Engineer: How does a binder hold on to a helical surface crowded with carboxylates, which water already solvates well? The target is a Lupinus pectinesterase inhibitor domain-containing protein.

Target: MASRMHATILLMTCFVLLAQCAKLENTEEKGNDLITETCKNTLHSQTCISSLTSVPGSNTADPKGLAKIAINVTLAEGSKILAYVHELKSSDESKKSDISSVLNDCDEEYTEAMENLKESATALDKGDYKKVNMLLSTAMTNGNTCEEGFKDLEITSPLTKRNSYFSELCSNVLAITKLLA

Starting minibinder: MLTSKEKRFEREKQRDYLRLKKFVYDAVKEDQDELEKALEKIDKENKNYEEKVNALLQYFKDYLDK

Backbone model:
């Protein structure tokens, strides 16, 4: 009689602990699944996943938080590209001819892209998703225009991979933001 | 064949168009859906950015006269 009561209590305790473990495991899976599900809606899903998961705490973000992280990752990349453009502008090779002109254009384009991205973060906080969409589309055009400048003059671009990656990041923010509207 | 100056002018007008688009978007807040339709038409019907700037300026003038 006492052993049957102890067995019942142990089974109930074990069930509660198993239910709690399943709940905790489900919460972590739900966070990781959100990044994967969100990134399925992008044209560049691998870039989306790798860029978001590289940020500490991204696996606990809600959909608006993921959009914010994506904007911040894009800002960080744009800042690196702008710094690299400034480095290229200061080199002896770039002071020759047409490369200098295109690098000046890229400086202007990425400077404007950074302003648009910063404004998009503010718009996201206010829930103005149409403004986020317009600003990110503009930022993507800014980066693409930098690359086209080299193509127009038939110059090998030193920025092709960086510009392409920036464009993918912008495209991913656009796709993520559409899920919020 | 476009010269370097002509290509630079087109890029400058593209920047003007993007800046104007942002300004108009903020100014017409309650009519943004209508603006988006107008922007699609402007983008399809105008072959260069100077023409797009002019078309968007005209749209905004008409909007202000309402």
């Amino acid at each position: 009689m006492a052993s049957r009561m102890h067995a019942t209590i142990l089974l109930m305790t074990c069930f509660v602990l198993l239910a709690q473990c399943a709940k905790l495991e489900n919460t972590e899976e739900k966070g990781n699944d959100l990044i994967t599900e969100t990134c399925k809606n992008t044209l560049h899903s691998q870039t989306c996943i790798s860029s978001l998961t590289s940020v500490p705490g991204s696996n606990t973000a809600d959909p608006k938080g993921l959009a914010k992280i994506a904007i911040n990752v894009t800002l960080a990349e744009g800042s690196k590209i702008l710094a690299y453009v400034h480095e290229l502008k200061s080199s002896d090779e770039s002071k020759k001819s047409d490369i200098s002109s295109v690098l000046n254009d890229c400086d202007e384009e990425y400077t404007e892209a950074m302003e648009n991205l910063k404004e998009s973060a503010t718009a996201l906080d206010k829930g103005d998703y149409k403004k986020v969409n317009m600003l990110l589309s503009t930022a993507m055009t800014n980066g693409n225009t930098c690359e086209e400048g080299f193509k127009d003059l038939e110059i090998t671009s030193p920025l092709t991979k960086r510009n392409s990656y920036f464009s993918e990041l912008c495209s991913n923010v656009l796709a993520i933001t559409k899920l919020l509207a | 064949m476009l010269t370097s100056k002509e290509k630079r002018f087109e890029r400058e007008k593209q920047r003007d168009y993007l800046r104007l688009k942002k300004f108009v978007y903020d100014a017409v807040k309650e009519d943004q859906d209508e603006l988006e339709k107008a922007l699609e038409k402007i983008d399809k019907e105008n072959k260069n950015y100077e023409e797009k700037v002019n078309a968007l300026l005209q749209y905004f003038k008409d909007y202000l006269d309402k």

Analyst: All structures and binding outcomes here are computed, not measured. The binder's first helix lies along acidic side chains, a patch of threonine and methionine, and a lysine pair. The binder has 66 residues, so higher numbers always belong to the target. Each step is compared with the baseline, the best design so far.

Engineer: What does K7N/Y25F do in that first helix?

Analyst: It is predicted to be harmless, and the baseline stays. N7 adds a hydrogen bond to target D152, while F25 keeps the ring against K130 and M134, suggesting the hydroxyl is dispensable.

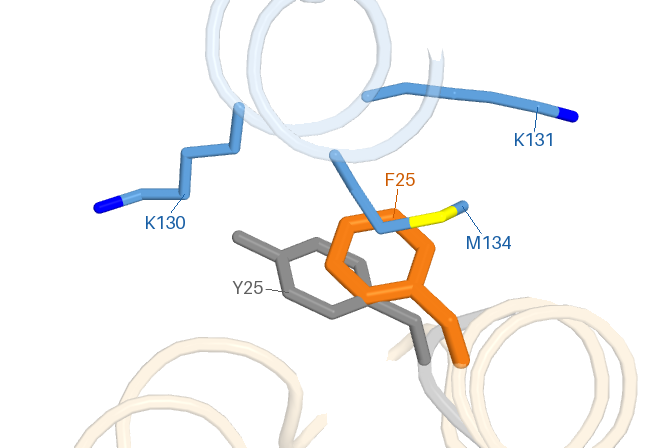
Y25F beside target K130, K131 and M134, with the old side chain gray, the new one orange and target residues blue. Only one of the repeated predictions is pictured each time, with dashes for its possible hydrogen bonds; the discussion ignores those that don't recur across predictions.

Engineer: And K5E/E12K/K37A?

Analyst: That ranks higher and becomes the baseline. None of these positions had a steady contact. K12 now grazes D105, and binder R15 settles against E108. Reversing a negative charge near target acids plausibly helps, though no swap is isolated.

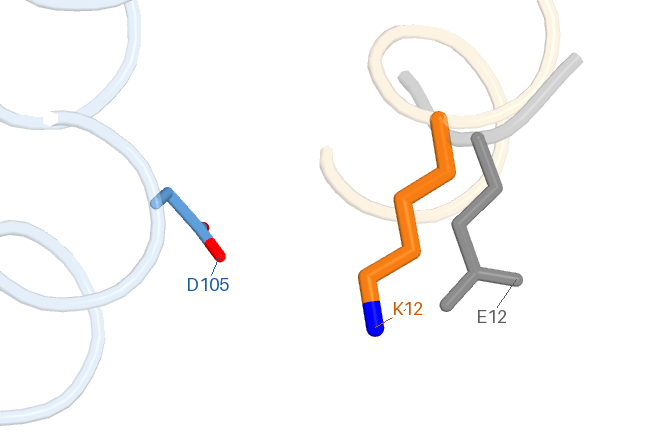
E12K near target D105.

Engineer: What about K7I/R8A/K21R?

Analyst: It is predicted to impair binding. I7 reaches L153, but A8 loses arginine's salt bridge to D105, and R21 gives up a glancing contact with M134. The added packing may not repay the lost charge pairing.

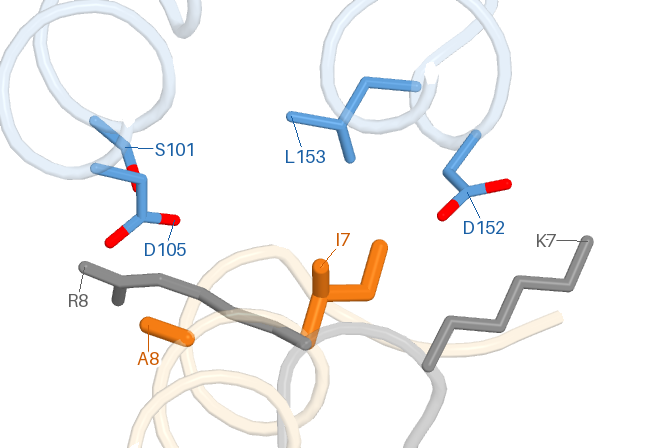
K7I and R8A with target S101, D105, D152 and L153.

Engineer: How does R11F/R19N fare?

Analyst: It ranks far lower, with no reliable placement on the target. In the baseline, R11 pairs with D152 and R19 with E112. Neutral replacements cannot form those salt bridges, a likely cause.

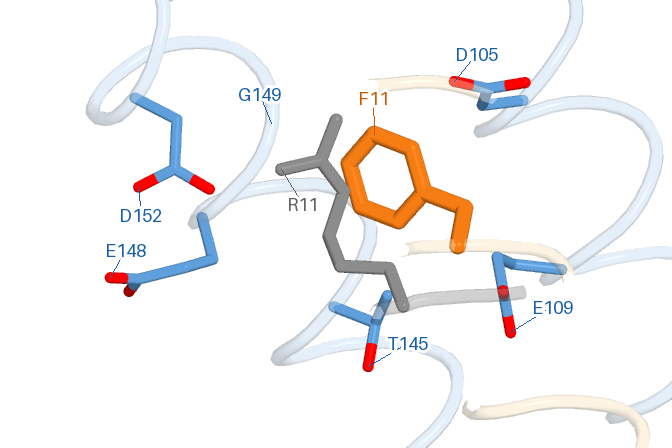
R11F among target T145, E148 and D152.

Engineer: What happens with S4D/L18E?

Analyst: The pair is computed to be strongly unfavorable, and the binding geometry is uncertain. S4 lies near D152, and L18 rests on T138 and T141. The swaps would put acid beside acid and charge into a packed patch, either of which could be costly.

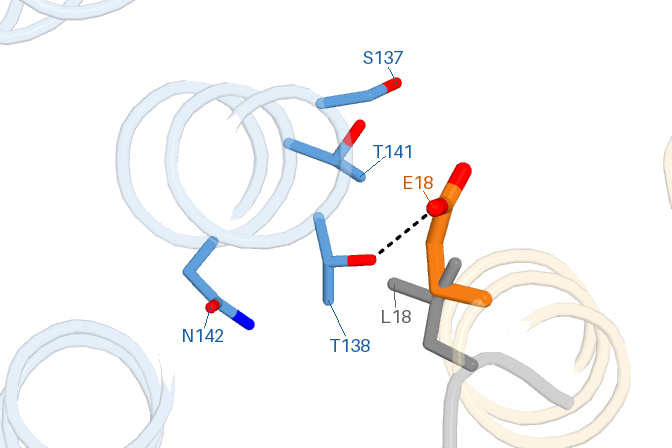
L18E near target T138 and T141.

Engineer: And R11H/D26Y/K29H, which extends into the following loop?

Analyst: It is predicted to destabilize the complex greatly, leaving no trustworthy arrangement. Histidine is shorter than R11 and mostly neutral, so probably a poor partner for D152, and tyrosine cannot replace D26's salt bridge to K131. K29 has no steady contact to lose.

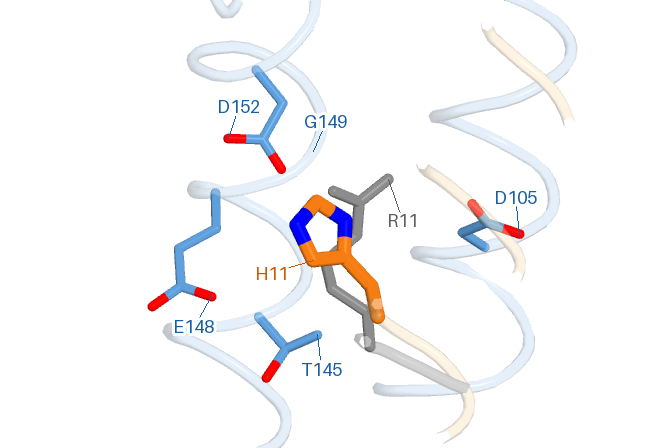
R11H laid onto the earlier design's pose, near target T145, E148 and D152.

Engineer: What does Q14R/K21I give?

Analyst: It is predicted to stabilize the complex greatly, and both swaps carry forward. R14 keeps glutamine's packing on T141 and hydrogen bond to T145 while adding a salt bridge to E148. I21 lies against M134, which lysine only brushed, and binder K12 now pairs with D105 and E108. Both swaps suit their surroundings, so their contributions cannot be separated here.

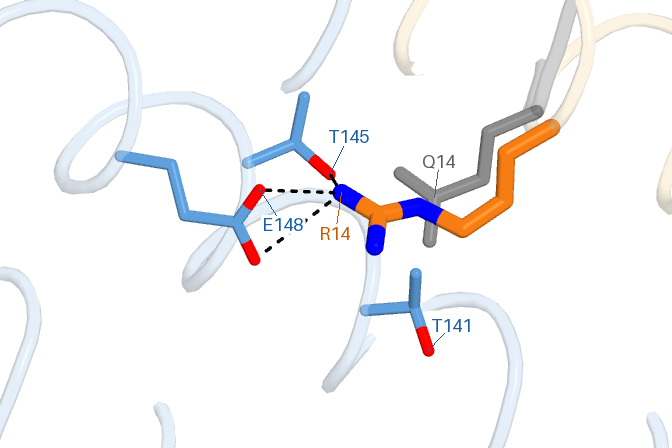
Q14R with target T141, T145 and E148.

Engineer: How about K7T/Y25E?

Analyst: This step ranks far lower, and no dependable complex emerges. In the baseline, K7 touches D152, while Y25 covers K131 and M134 and hydrogen-bonds to D128. Glutamate might repel D128 and sit poorly against methionine.

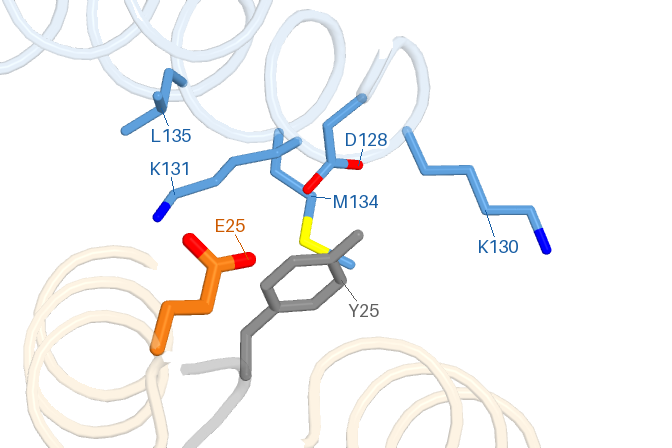
Y25E beside target D128, K131 and M134.

Engineer: And R8Y/Y49Q?

Analyst: Binding is predicted to be severely impaired, with the docking unresolved. Tyrosine cannot reproduce the charge of R8, which engages S101 and D105. Y49, in the third helix, has no steady target contact, but replacing it could affect the fold.

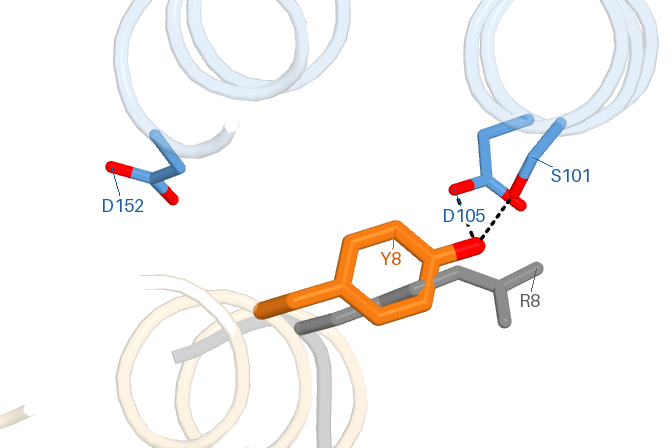
R8Y with target S101, D105 and D152.

Engineer: What of R8Y/Q32M/N54D, spread over three helices?

Analyst: It also ranks far lower, without a convincing fit. Q32 only skims D128, and N54 has no steady partner. Losing the R8 salt bridge is again a suspect.

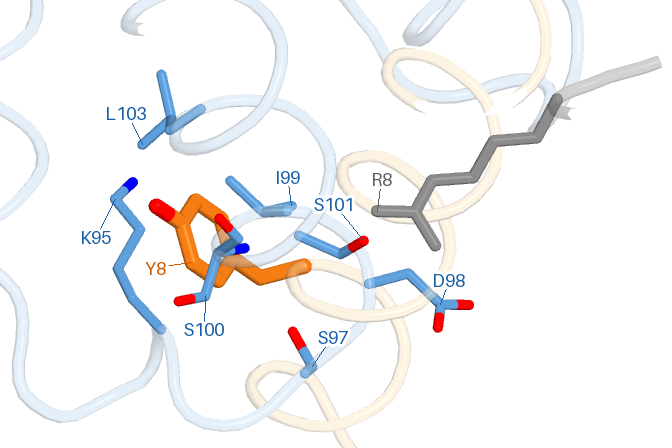
R8Y laid onto the earlier design's pose, near target D98, S100 and S101.

Engineer: And S4I/R8Y/Q32M?

Analyst: That is predicted to be very harmful, and the binder's position is again unclear. Besides losing R8, it removes the serine hydroxyl that bonds to the backbone of D152. R8Y never appears alone, so its share remains an inference.

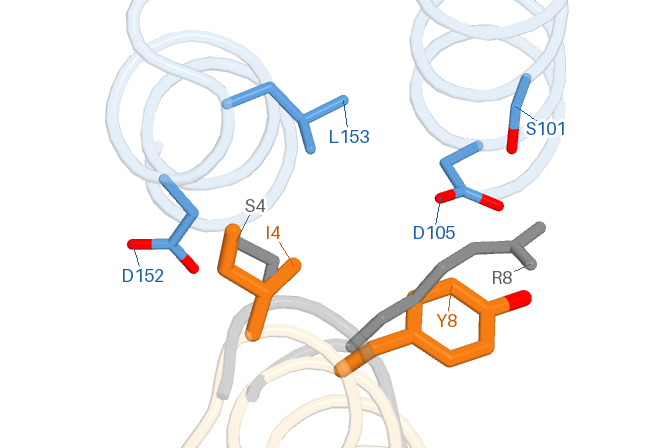
S4I and R8Y near target S101, D105, D152 and L153.

Engineer: What does K12I/L18I do?

Analyst: It is computed to be highly unfavorable. I12 loses the salt bridges to D105 and E108. I18 still meets T138 and T141, but binder I21 slips off M134. Lost charge or isoleucine's branching near the backbone could be responsible.

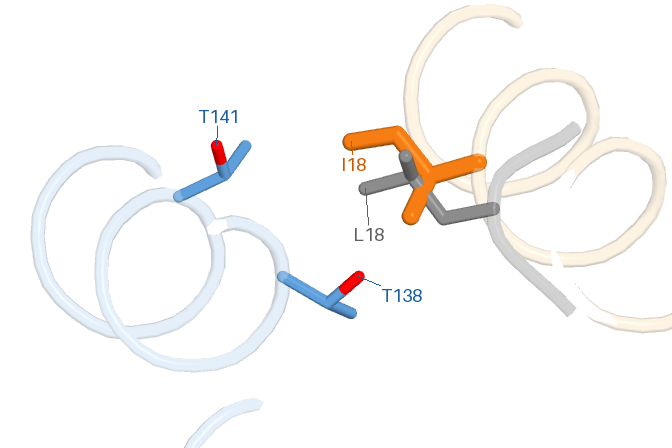
L18I against target T138 and T141.

Engineer: What about S4I/Q32M by itself?

Analyst: It ranks far lower, even with R8 intact. I4 trades the hydrogen bond to D152's backbone for packing on L153, and M32 finds no steady partner. Binder K7 gains a salt bridge to D152, but the K22 bond to N116 and the D33 bridge to K130 disappear, suggesting a shift along the interface.

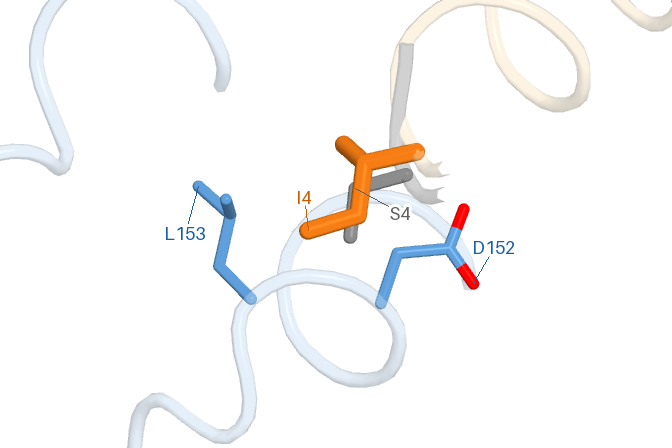
S4I beside target D152 and L153.

Engineer: And F9E/D16E/Y25A?

Analyst: The ranking is about level, so the baseline stands. Positions 9 and 16 have no steady contacts either way. A25 still touches M134 but loses tyrosine's hydrogen bonds, and binder K12 loses its salt bridges. The contacts do not explain this tolerance.

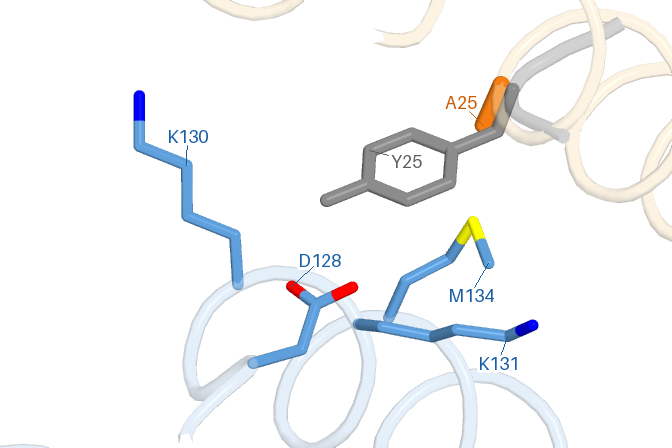
Y25A with target D128, K130, K131 and M134.

Engineer: How does R8N/R15G/D26N compare?

Analyst: It is predicted to destabilize the complex sharply. N8 scarcely reaches D105, G15 abandons E108, E109 and E112, and N26 reduces the K131 salt bridge to a hydrogen bond. Glycine may also loosen the helix.

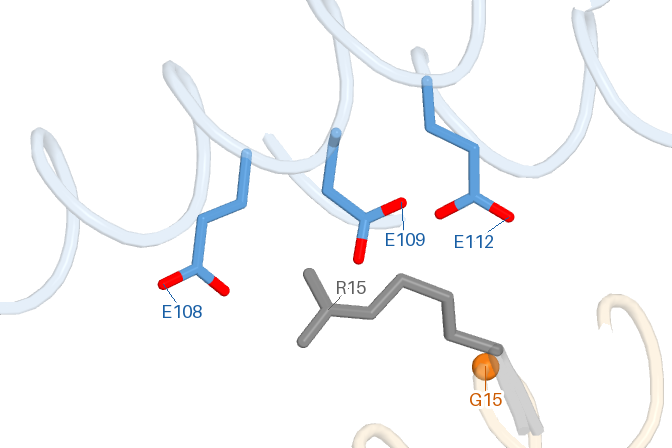
R15G opposite target E108, E109 and E112.

Engineer: What about Q32M/Y59F, in the second and third helices?

Analyst: It ranks lower. Position 32 shifts its faint contact from D128 to K130, position 59 has no steady contact, and binder K29 gains a salt bridge to D128. These changes offer no clear reason for the drop.

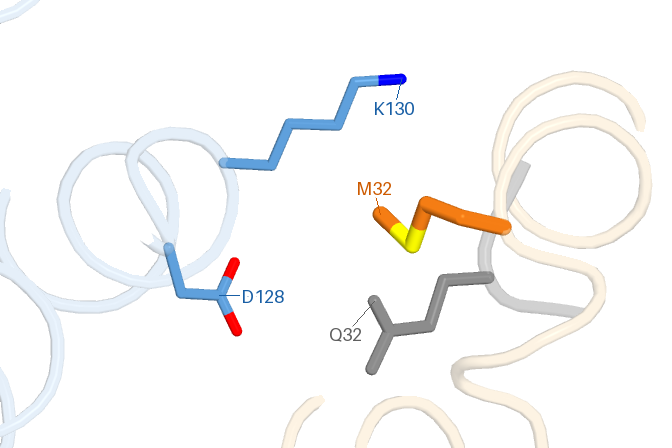
Q32M near target D128 and K130.

Engineer: And R11N/D26G/E36I?

Analyst: The combination is predicted to be very harmful. N11 loses the salt bridge to D152, G26 leaves K131, and I36, in the second helix, touches K130 without pairing its charge. Binder R14 also loses its bridge to E148, so the pairings may support one another.

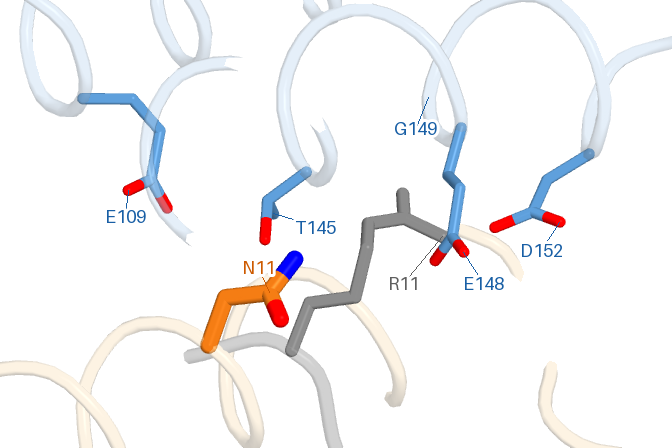
R11N among target E109, T145, E148 and D152.

Engineer: What does R8F/R19E/Y25F do?

Analyst: It ranks far lower, with no credible bound arrangement. F8 cannot pair with D105, and E19 would face E112 with a like charge. Those seem likelier causes than Y25F, which is tolerated alongside K7N in the starting design.

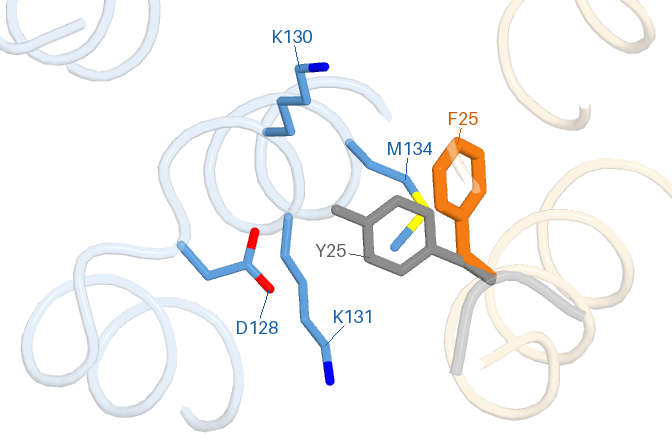
Y25F laid onto the earlier design's pose, beside target D128, K131 and M134.

Engineer: Which design is best overall?

Analyst: The one carrying K5E/E12K/Q14R/K21I/K37A, which ranks far higher than the start and has a confidently predicted interface.

Final sequence: MLTSEEKRFERKKRRDYLRLIKFVYDAVKEDQDELEAALEKIDKENKNYEEKVNALLQYFKDYLDK

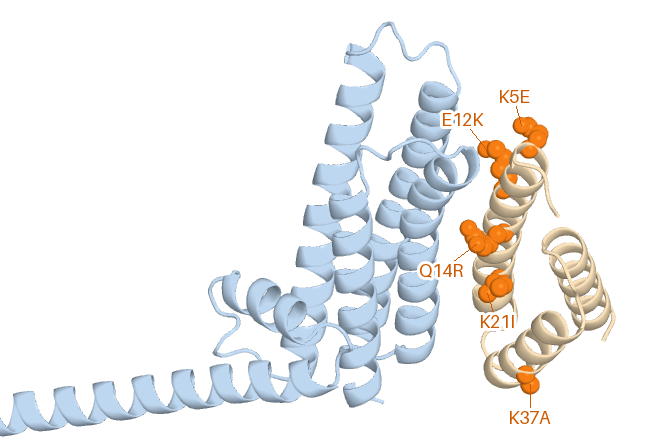
The final complex, with the target pale blue, the binder pale orange and side chains that differ from the start as orange spheres.

Engineer: So what does this target want from a binder?

Analyst: The predictions favor a helix with long, positive side chains along the acidic stretch: binder R8 at D105, R11 at D152, R14 at E148, R15 at E108 and E109, R19 at E112, and K22 at E119. K12 fits that pattern, although its salt bridges can vanish without an evident penalty. They also favor nonpolar L18 and I21 over the threonine and methionine patch, a small hydrogen-bonding residue at position 4, and acidic D26, D33 and E36 facing target K131 and K130.

Position 25 accepts phenylalanine or alanine in some combinations, whereas the variant with glutamate ranks far lower. The predictions disfavor removing interface arginines, placing acids beside target acids or in the packed patch, and combinations containing Q32M. Because the swaps come in groups, these preferences for single positions remain inferences.